Eighteen Single Replacements in a Nanobody Against a Bacterial Acetyltransferase

The target was a protein from Legionellaceae annotated as a multifunctional nucleotidyltransferase/glutamate rich protein GrpB/ribosomal protein alanine acetyltransferase; the sequence used may be one domain of it. The binder was a nanobody, a single antibody domain that contacts its target mainly through three loops, CDR1, CDR2 and CDR3. No laboratory binding data were used here: every structure and every effect described below was computed.

Target sequence: MNSNNDDFKIETQRLVLRPFNFEDLDAFSLICSDPKVMRFIGDGQPLDKETVRERMESWITSYEEQGFGLLALTLKENGKFLGFCGLMPQVVDGESYIELGYRLDSAFWGQGIASEAAKAVRDFAFKQLGLTHLISIIQVDNLASKKVAQNIGMDHLKRTHFKDVLVDVYFMKPNIFLDKNDNN
Starting binder sequence: EVQLVESGGGTVQPGGSLRLSCEVSGTISSIGPMGWDRQAPGKQRELVATIFDTGSTIYADSVKGRFAISRDKDKNTVYLEMNNLKPEDTAVYYCDVVGRRARTGSLLSSWGQGTQVTVSS

Residues in both chains are numbered sequentially along the sequences shown, not by an antibody scheme.

The site on the target combined several kinds of surface. Strand residues Glu95, Tyr97, His156, Leu157 and Phe171 offered polar groups beside greasy ones. Loop residues Gly130, Thr132, His133 and Lys173 lay next to them, and helix residues Phe126, Pro174 and Asn175 continued the surface. In the starting model, the binder's CDR1 residue Pro33 packed on Thr132 and Lys173. From CDR2, Thr50 hydrogen-bonded to Lys173, Ser56 hydrogen-bonded to Glu95, and Phe52 and Ile58 packed on Phe171. From CDR3, Asp96 formed a salt bridge with Lys173, while Val98, Leu107 and Ser109 packed on Pro174.

Each variant below carried one replacement and was compared with the reference, meaning the best design up to that point. The starting binder was the first reference.

The first variant was R100S, in CDR3. Binding to the target after R100S was predicted, tentatively, to be greatly reduced. In the reference, the Arg100 side chain hydrogen-bonded to the backbone of the target's Gly130. With Ser100 the modelling gave no placement that could be trusted, so no new contacts can be read. Serine is polar but much shorter than arginine, and it may simply have been unable to make the same reach. The starting binder remained the reference.

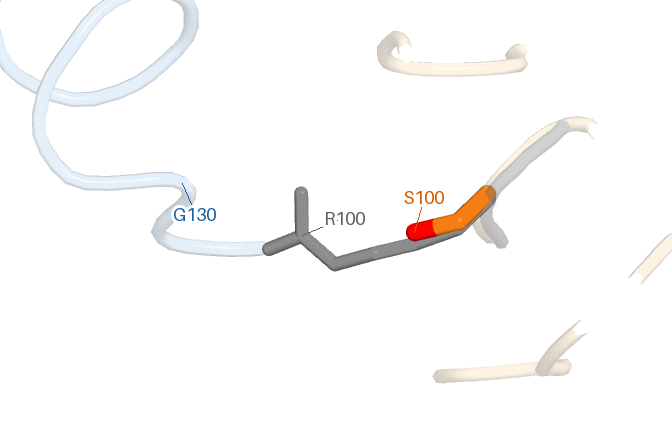
Close-up of R100S laid onto the earlier design's pose, with the old side chain in gray, the new one in orange and the target's Gly130 in blue. Each close-up shows one of several predicted models, with close polar atoms joined by dashes; the text follows the consensus of the predictions, so the two can differ.

Next came S109E, near the end of CDR3. Carrying S109E, the binder was predicted to attach to the target far less firmly. Ser109 had packed on the target's Pro174, a small side chain against a nonpolar one. The model with Glu109 was too uncertain to show what replaced that contact. A likely reason for the loss is that glutamate put a negative charge where the neighboring proline could offer it nothing in return. The reference did not change.

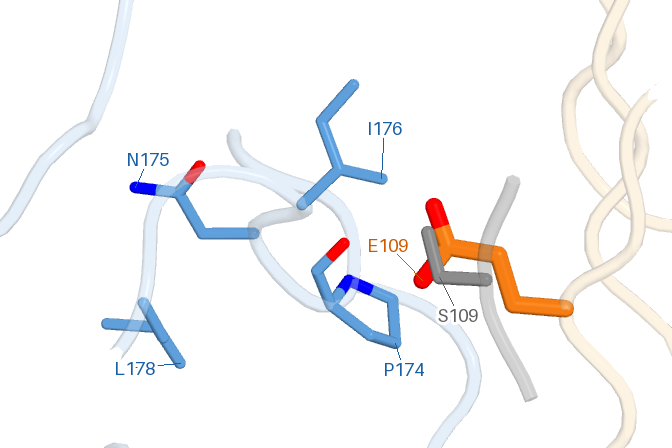
Close-up of S109E, with target residues Pro174, Asn175, Ile176 and Leu178.

P33L replaced a proline in CDR1 with leucine. The P33L variant probably bound more strongly, by a plain margin in the predictions. Pro33 had packed on the target's Thr132 and Lys173; Leu33 kept both contacts and added His133. Elsewhere, the binder's Asp37 gained a salt bridge with Lys173, while Thr50 lost its hydrogen bond to that same lysine. The larger nonpolar side chain may have covered the site better, though the change at Asp37 could also have contributed. P33L was carried forward as the new reference.

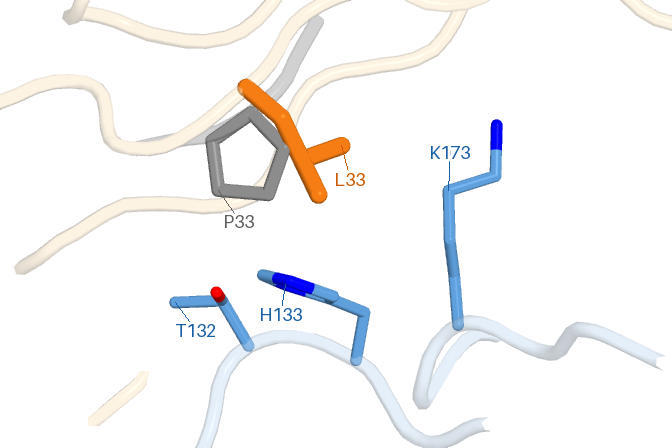
Close-up of P33L, with target residues Thr132, His133 and Lys173.

Two positions along from Leu33, G35D exchanged glycine for aspartate. The G35D variant showed much poorer predicted binding. Gly35 had only grazed the target's Lys173, and the model with Asp35 settled on no dependable arrangement. An acid near a lysine might be expected to help, so charge alone does not account for the result. Glycine has no side chain, and the added bulk may have been what the site could not accept. The P33L design stayed as the reference.

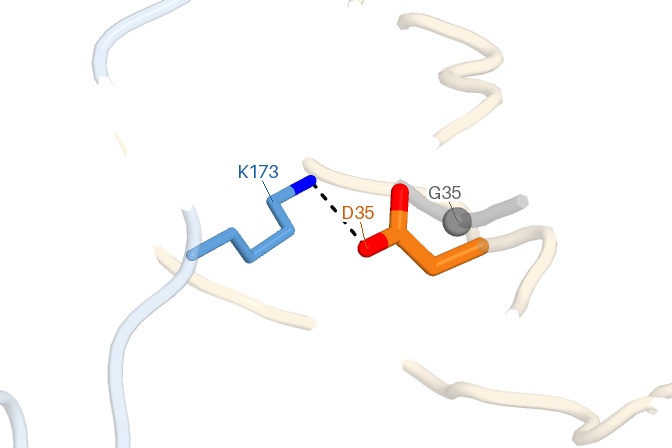
Close-up of G35D, with the target's Lys173.

S109F returned to position 109 in CDR3, this time with an aromatic residue. S109F had no clear effect on predicted binding. Ser109 had packed on the target's Pro174; Phe109 kept that contact and extended to Asn175 and Asp179. Thr50 regained its hydrogen bond to Lys173, and Trp111 exchanged packing on Asn175 for packing on Ile176. The extra contacts brought no visible gain. Since a bulky neutral ring was tolerated where glutamate was not, charge seems a likelier problem here than size. The reference was kept.

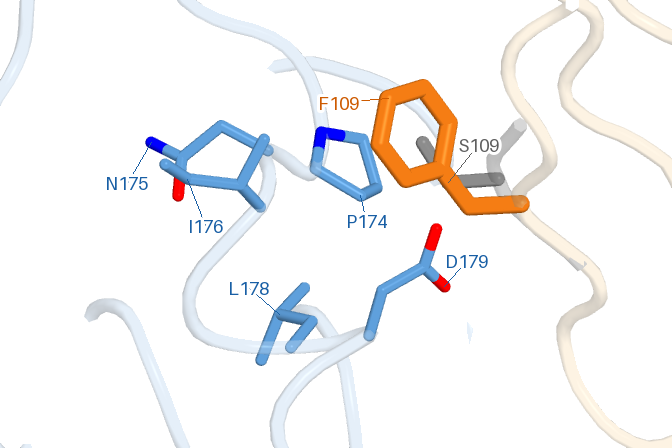
Close-up of S109F, with target residues Pro174, Asn175, Ile176, Leu178 and Asp179.

R101K swapped one positively charged CDR3 residue for another. Binding to the target after R101K was predicted, tentatively, to be unchanged. Arg101 had made only slight contact with the target's Asp182, and Lys101 made no lasting contact at all. With so little at stake in the reference, a flat result is unsurprising. The reference was again unchanged.

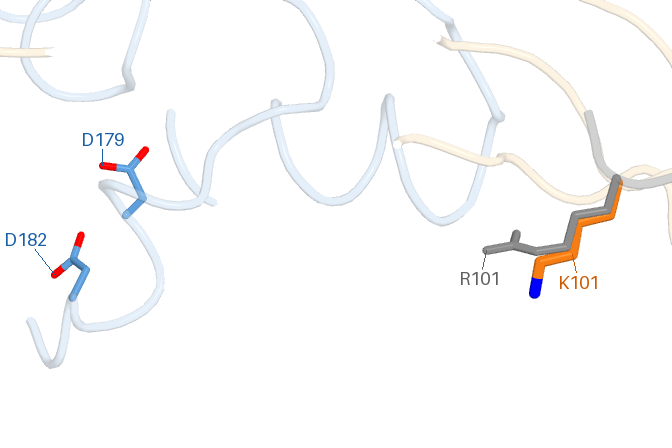
Close-up of R101K, with target residues Asp179 and Asp182.

R100I tested the neighboring arginine with a nonpolar side chain. Carrying R100I, the binder was predicted to attach far less firmly. Arg100 had hydrogen-bonded to the backbone of the target's Gly130 and packed on the same residue. Ile100 gave no reliable pose. Isoleucine has bulk but cannot form a side-chain hydrogen bond, whereas the serine tried earlier was polar but short. Together the two losses suggest that this position needed both length and polarity. The reference stayed in place.

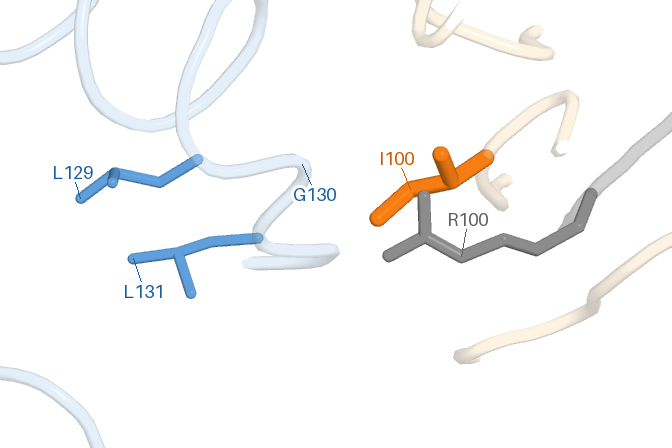
Close-up of R100I laid onto the earlier design's pose, with target residues Leu129, Gly130 and Leu131.

S110Y put tyrosine at the last position before the framework residue Trp111. The S110Y variant probably bound much less strongly, according to the predictions. Ser110 had hardly met the target, with only a light touch on Lys180. For Tyr110 the model gave no pose firm enough to interpret. Tyrosine is far larger than serine, and a crowded fit is a reasonable guess, though the contacts cannot confirm it. The reference did not move.

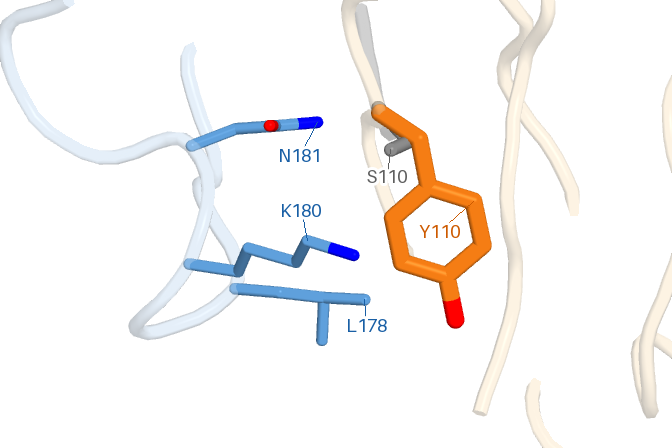
Close-up of S110Y, with target residues Leu178, Lys180 and Asn181.

S56H changed a small polar residue in CDR2 to histidine. The S56H variant showed plainly better predicted binding. Ser56 had hydrogen-bonded to the target's Glu95. His56 packed on Glu95 instead and hydrogen-bonded to Tyr97, so one short polar contact gave way to contacts with two residues. Histidine is larger than serine, aromatic and still polar, which plausibly suited a patch made of an acid and a tyrosine. The reference now carried P33L + S56H.

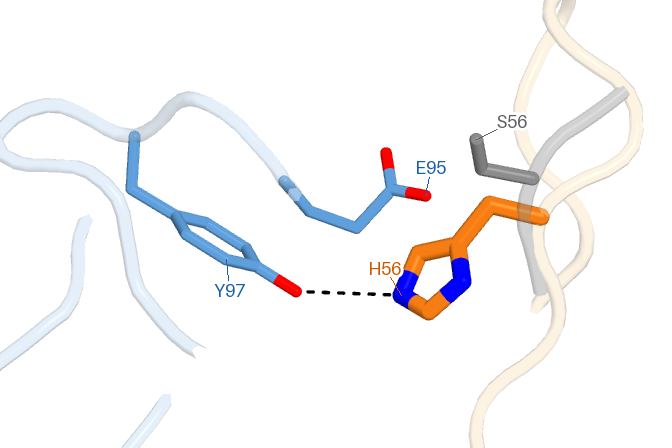
Close-up of S56H, with target residues Glu95 and Tyr97.

I58V made a small cut in a nonpolar CDR2 side chain. I58V weakened predicted binding, by a plain margin. Ile58 had packed on the target's Leu157 and Phe171; Val58 kept Leu157 but lost Phe171. Arg100 also lost its packing on Gly130. Valine is slightly smaller than isoleucine, and the missing bulk probably left Phe171 less well covered. The reference kept Ile58.

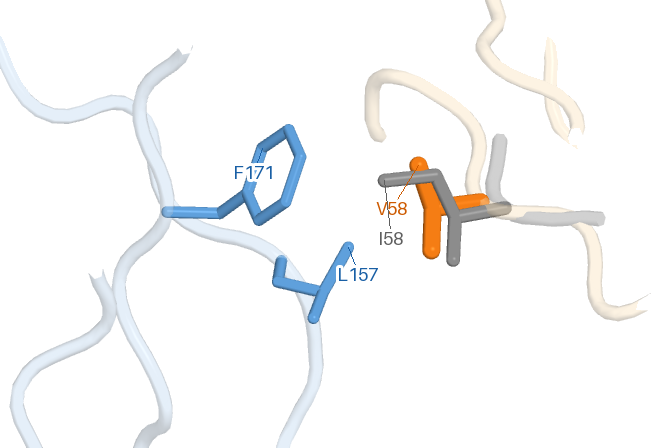
Close-up of I58V, with target residues Leu157 and Phe171.

R101H gave position 101 in CDR3 a smaller, aromatic side chain. Binding to the target after R101H was predicted, tentatively, to be unchanged. In this reference Arg101 packed on the target's Asn183, and His101 held no steady contact. As with lysine at the same position, losing the arginine's contact cost nothing noticeable, which suggests that the contact contributed little. The reference remained as it was.

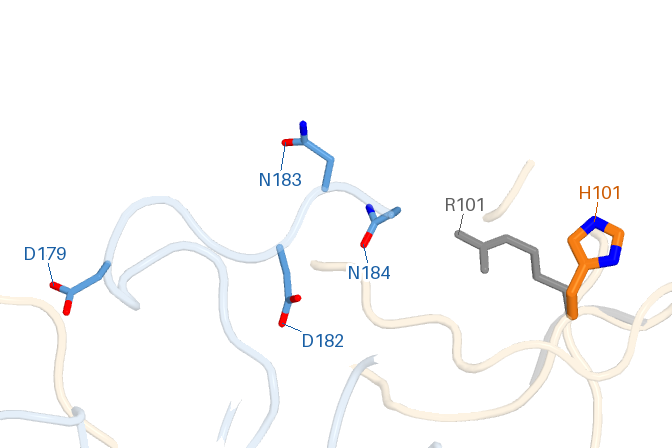
Close-up of R101H, with target residues Asp179, Asp182, Asn183 and Asn184.

S106R placed a long, positively charged side chain further along CDR3. Carrying S106R, the binder was predicted to attach with about equal firmness. Neither Ser106 nor Arg106 made a steady contact with the target. The one recorded difference lay next door, where Leu107 gained packing on Thr132. A residue that does not meet the target has little direct influence on it, which fits the flat result. The reference stayed the same.

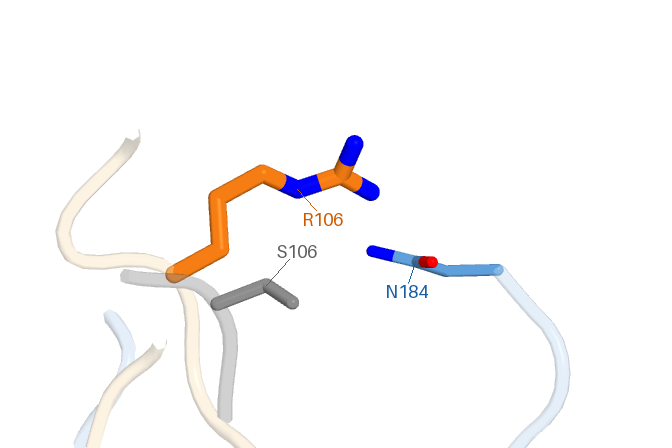
Close-up of S106R, with the target's Asn184.

H56G removed the side chain from the histidine in CDR2. The H56G variant probably bound less strongly, by a plain margin in the predictions. His56 had packed on the target's Glu95 and hydrogen-bonded to Tyr97; Gly56 only brushed Glu95. With no side chain, glycine could supply neither contact, which supports the view that the histidine was doing useful work. His56 was retained in the reference.

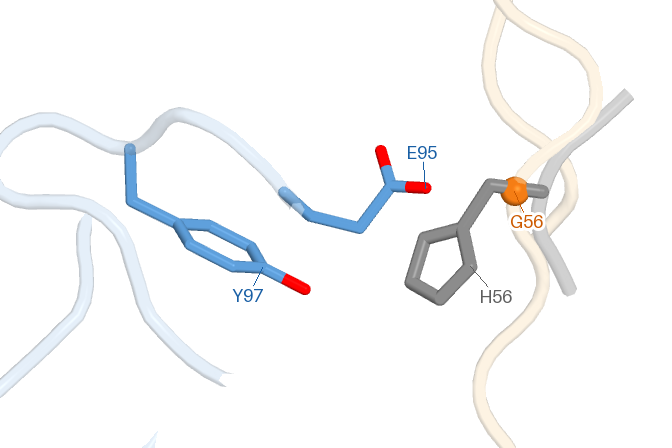
Close-up of H56G, with target residues Glu95 and Tyr97.

D96E lengthened an acidic CDR3 side chain while keeping its charge. The D96E variant showed much poorer predicted binding. Asp96 had formed a salt bridge with the target's Lys173, and Glu96 kept that salt bridge and packed on the lysine as well. Leu107 also gained packing on Thr132. On contacts alone this should not have been a loss, so they do not explain it. The binder did shift its pose on the target, and the longer side chain may have forced that shift. The reference kept Asp96.

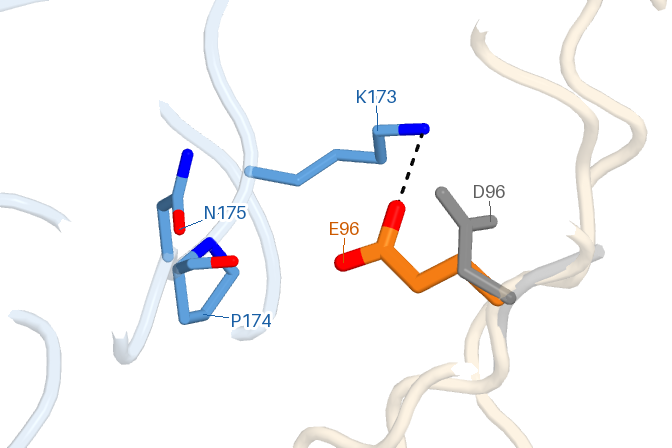
Close-up of D96E, with target residues Lys173, Pro174 and Asn175.

L33E exchanged the CDR1 leucine for glutamate. L33E weakened predicted binding by a large margin. Leu33 had packed on the target's His133 and Lys173. Glu33 hydrogen-bonded to Thr132 and His133 and packed on Thr132, and Thr50 gained a hydrogen bond to Lys173 along with packing on it. Against those gains, Asp37 lost its salt bridge with Lys173 and Leu47 lost its packing on Phe171. The new polar contacts apparently did not repay the lost ones, and a charged side chain may have been a poor substitute for a nonpolar one here. Leu33 stayed in the reference.

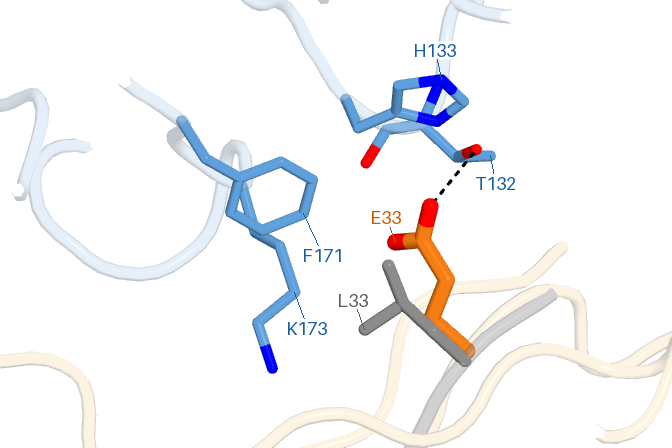
Close-up of L33E, with target residues Thr132, His133, Phe171 and Lys173.

T50V replaced a polar CDR2 residue with a nonpolar one of similar size. Binding to the target after T50V was predicted, tentatively, to be unchanged. In this reference Thr50 only skimmed the target's Phe171 and Lys173, whereas Val50 packed on Phe171. That additional nonpolar contact did not register as a gain. The similar size of the two side chains may be why the swap was tolerated. The reference was left alone.

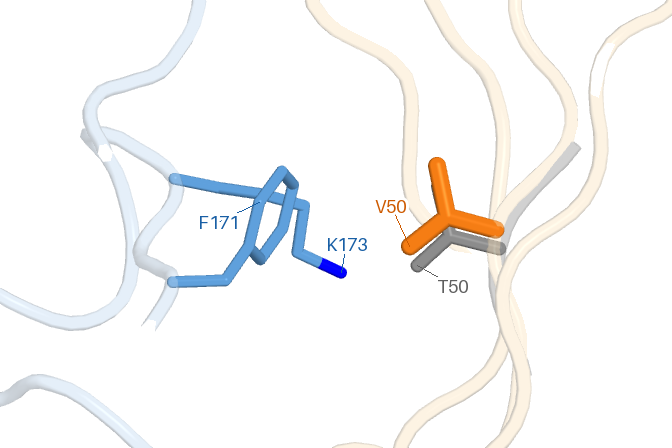
Close-up of T50V, with target residues Phe171 and Lys173.

T50L tried a larger nonpolar side chain at the same place. Carrying T50L, the binder was predicted to attach far less firmly. Leu50, like Val50, packed on the target's Phe171, but Ile58 lost its own packing on that residue. Because valine was tolerated, the nonpolar character of leucine is unlikely to be the fault; its greater size, perhaps at the expense of Ile58, is a better guess. Thr50 remained in the reference.

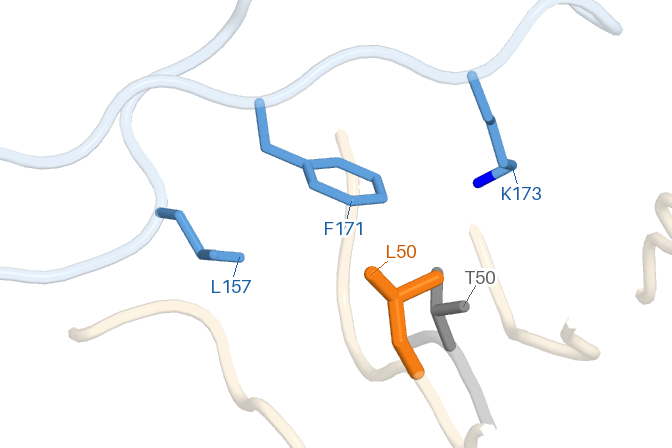
Close-up of T50L, with target residues Leu157, Phe171 and Lys173.

L107P put proline in place of leucine in CDR3. The L107P variant probably bound more strongly, again by a plain margin in the predictions. Leu107 had packed on the target's Phe126 and Pro174; Pro107 packed on Gly130 instead. Arg100 gained a side-chain hydrogen bond to the backbone of Leu129 but lost its packing on Gly130, and Leu33 lost its packing on His133. Proline is more rigid than leucine and may have held the loop in a more favorable shape, though the mixed contacts do not settle the matter. L107P joined the reference.

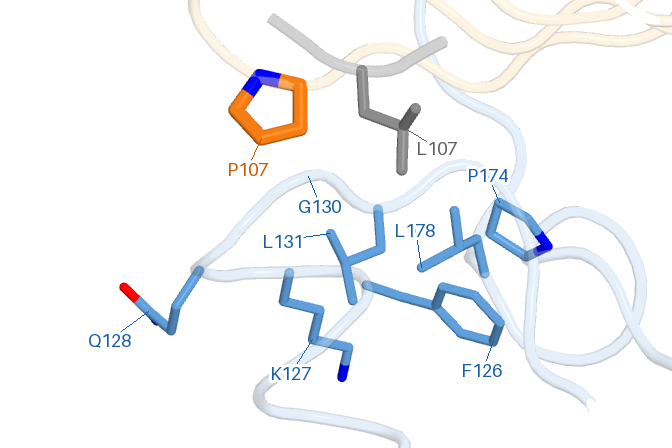
Close-up of L107P, with target residues Phe126, Lys127, Gln128, Gly130, Leu131, Pro174 and Leu178.

That was the last variant, and the overall best design therefore carried P33L + S56H + L107P. It was predicted to bind far better than the starting binder, with moderate confidence in its modelled interface.

Final binder sequence: EVQLVESGGGTVQPGGSLRLSCEVSGTISSIGLMGWDRQAPGKQRELVATIFDTGHTIYADSVKGRFAISRDKDKNTVYLEMNNLKPEDTAVYYCDVVGRRARTGSPLSSWGQGTQVTVSS

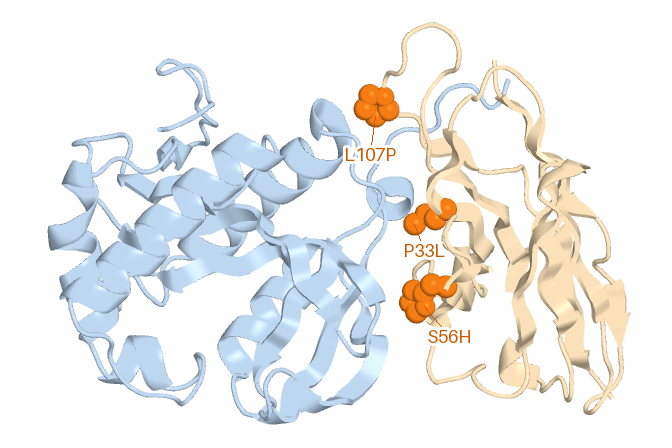
The whole final complex, with the target in pale blue, the binder in pale orange and the side chains that differ from the start as orange spheres.

The predictions favor a binder that surrounds the target's Lys173 with acid and nonpolar surface. In the final model Asp37 and Asp96 both formed salt bridges with this lysine, and Thr50 hydrogen-bonded to it. Position 96 favored aspartate over glutamate, even though glutamate kept the charge. Asp37 was never varied, so its importance is inferred from its contacts alone.

Position 33 favored a nonpolar side chain, with leucine ahead of proline and glutamate far behind. Nearby, Phe171 and Leu157 called for well-fitted nonpolar cover: isoleucine outdid valine at position 58, and position 50 accepted threonine or valine but not the larger leucine. Leu47 and Phe52 also packed on Phe171 but were not tested.

At the Glu95 and Tyr97 patch, position 56 favored histidine, which outdid both serine and glycine. In CDR3, position 100 favored arginine, whose side chain reached the target's backbone around Leu129 and Gly130; neither serine nor isoleucine could stand in for it. Position 107 favored proline over leucine, for reasons that remain uncertain.

Some positions asked for restraint. Position 109, beside Pro174, tolerated serine or phenylalanine but not glutamate. Positions 35 and 110 were best left as glycine and serine, since the one larger residue tried at each was predicted to be costly. Positions 101 and 106 were forgiving, although Arg101 formed a salt bridge with Asp182 in the final model and was not varied again in that setting. The broader lesson is that added contacts did not guarantee a gain: on this target, the predictions favored side chains whose size and charge suited their immediate neighbors without disturbing the contacts around them.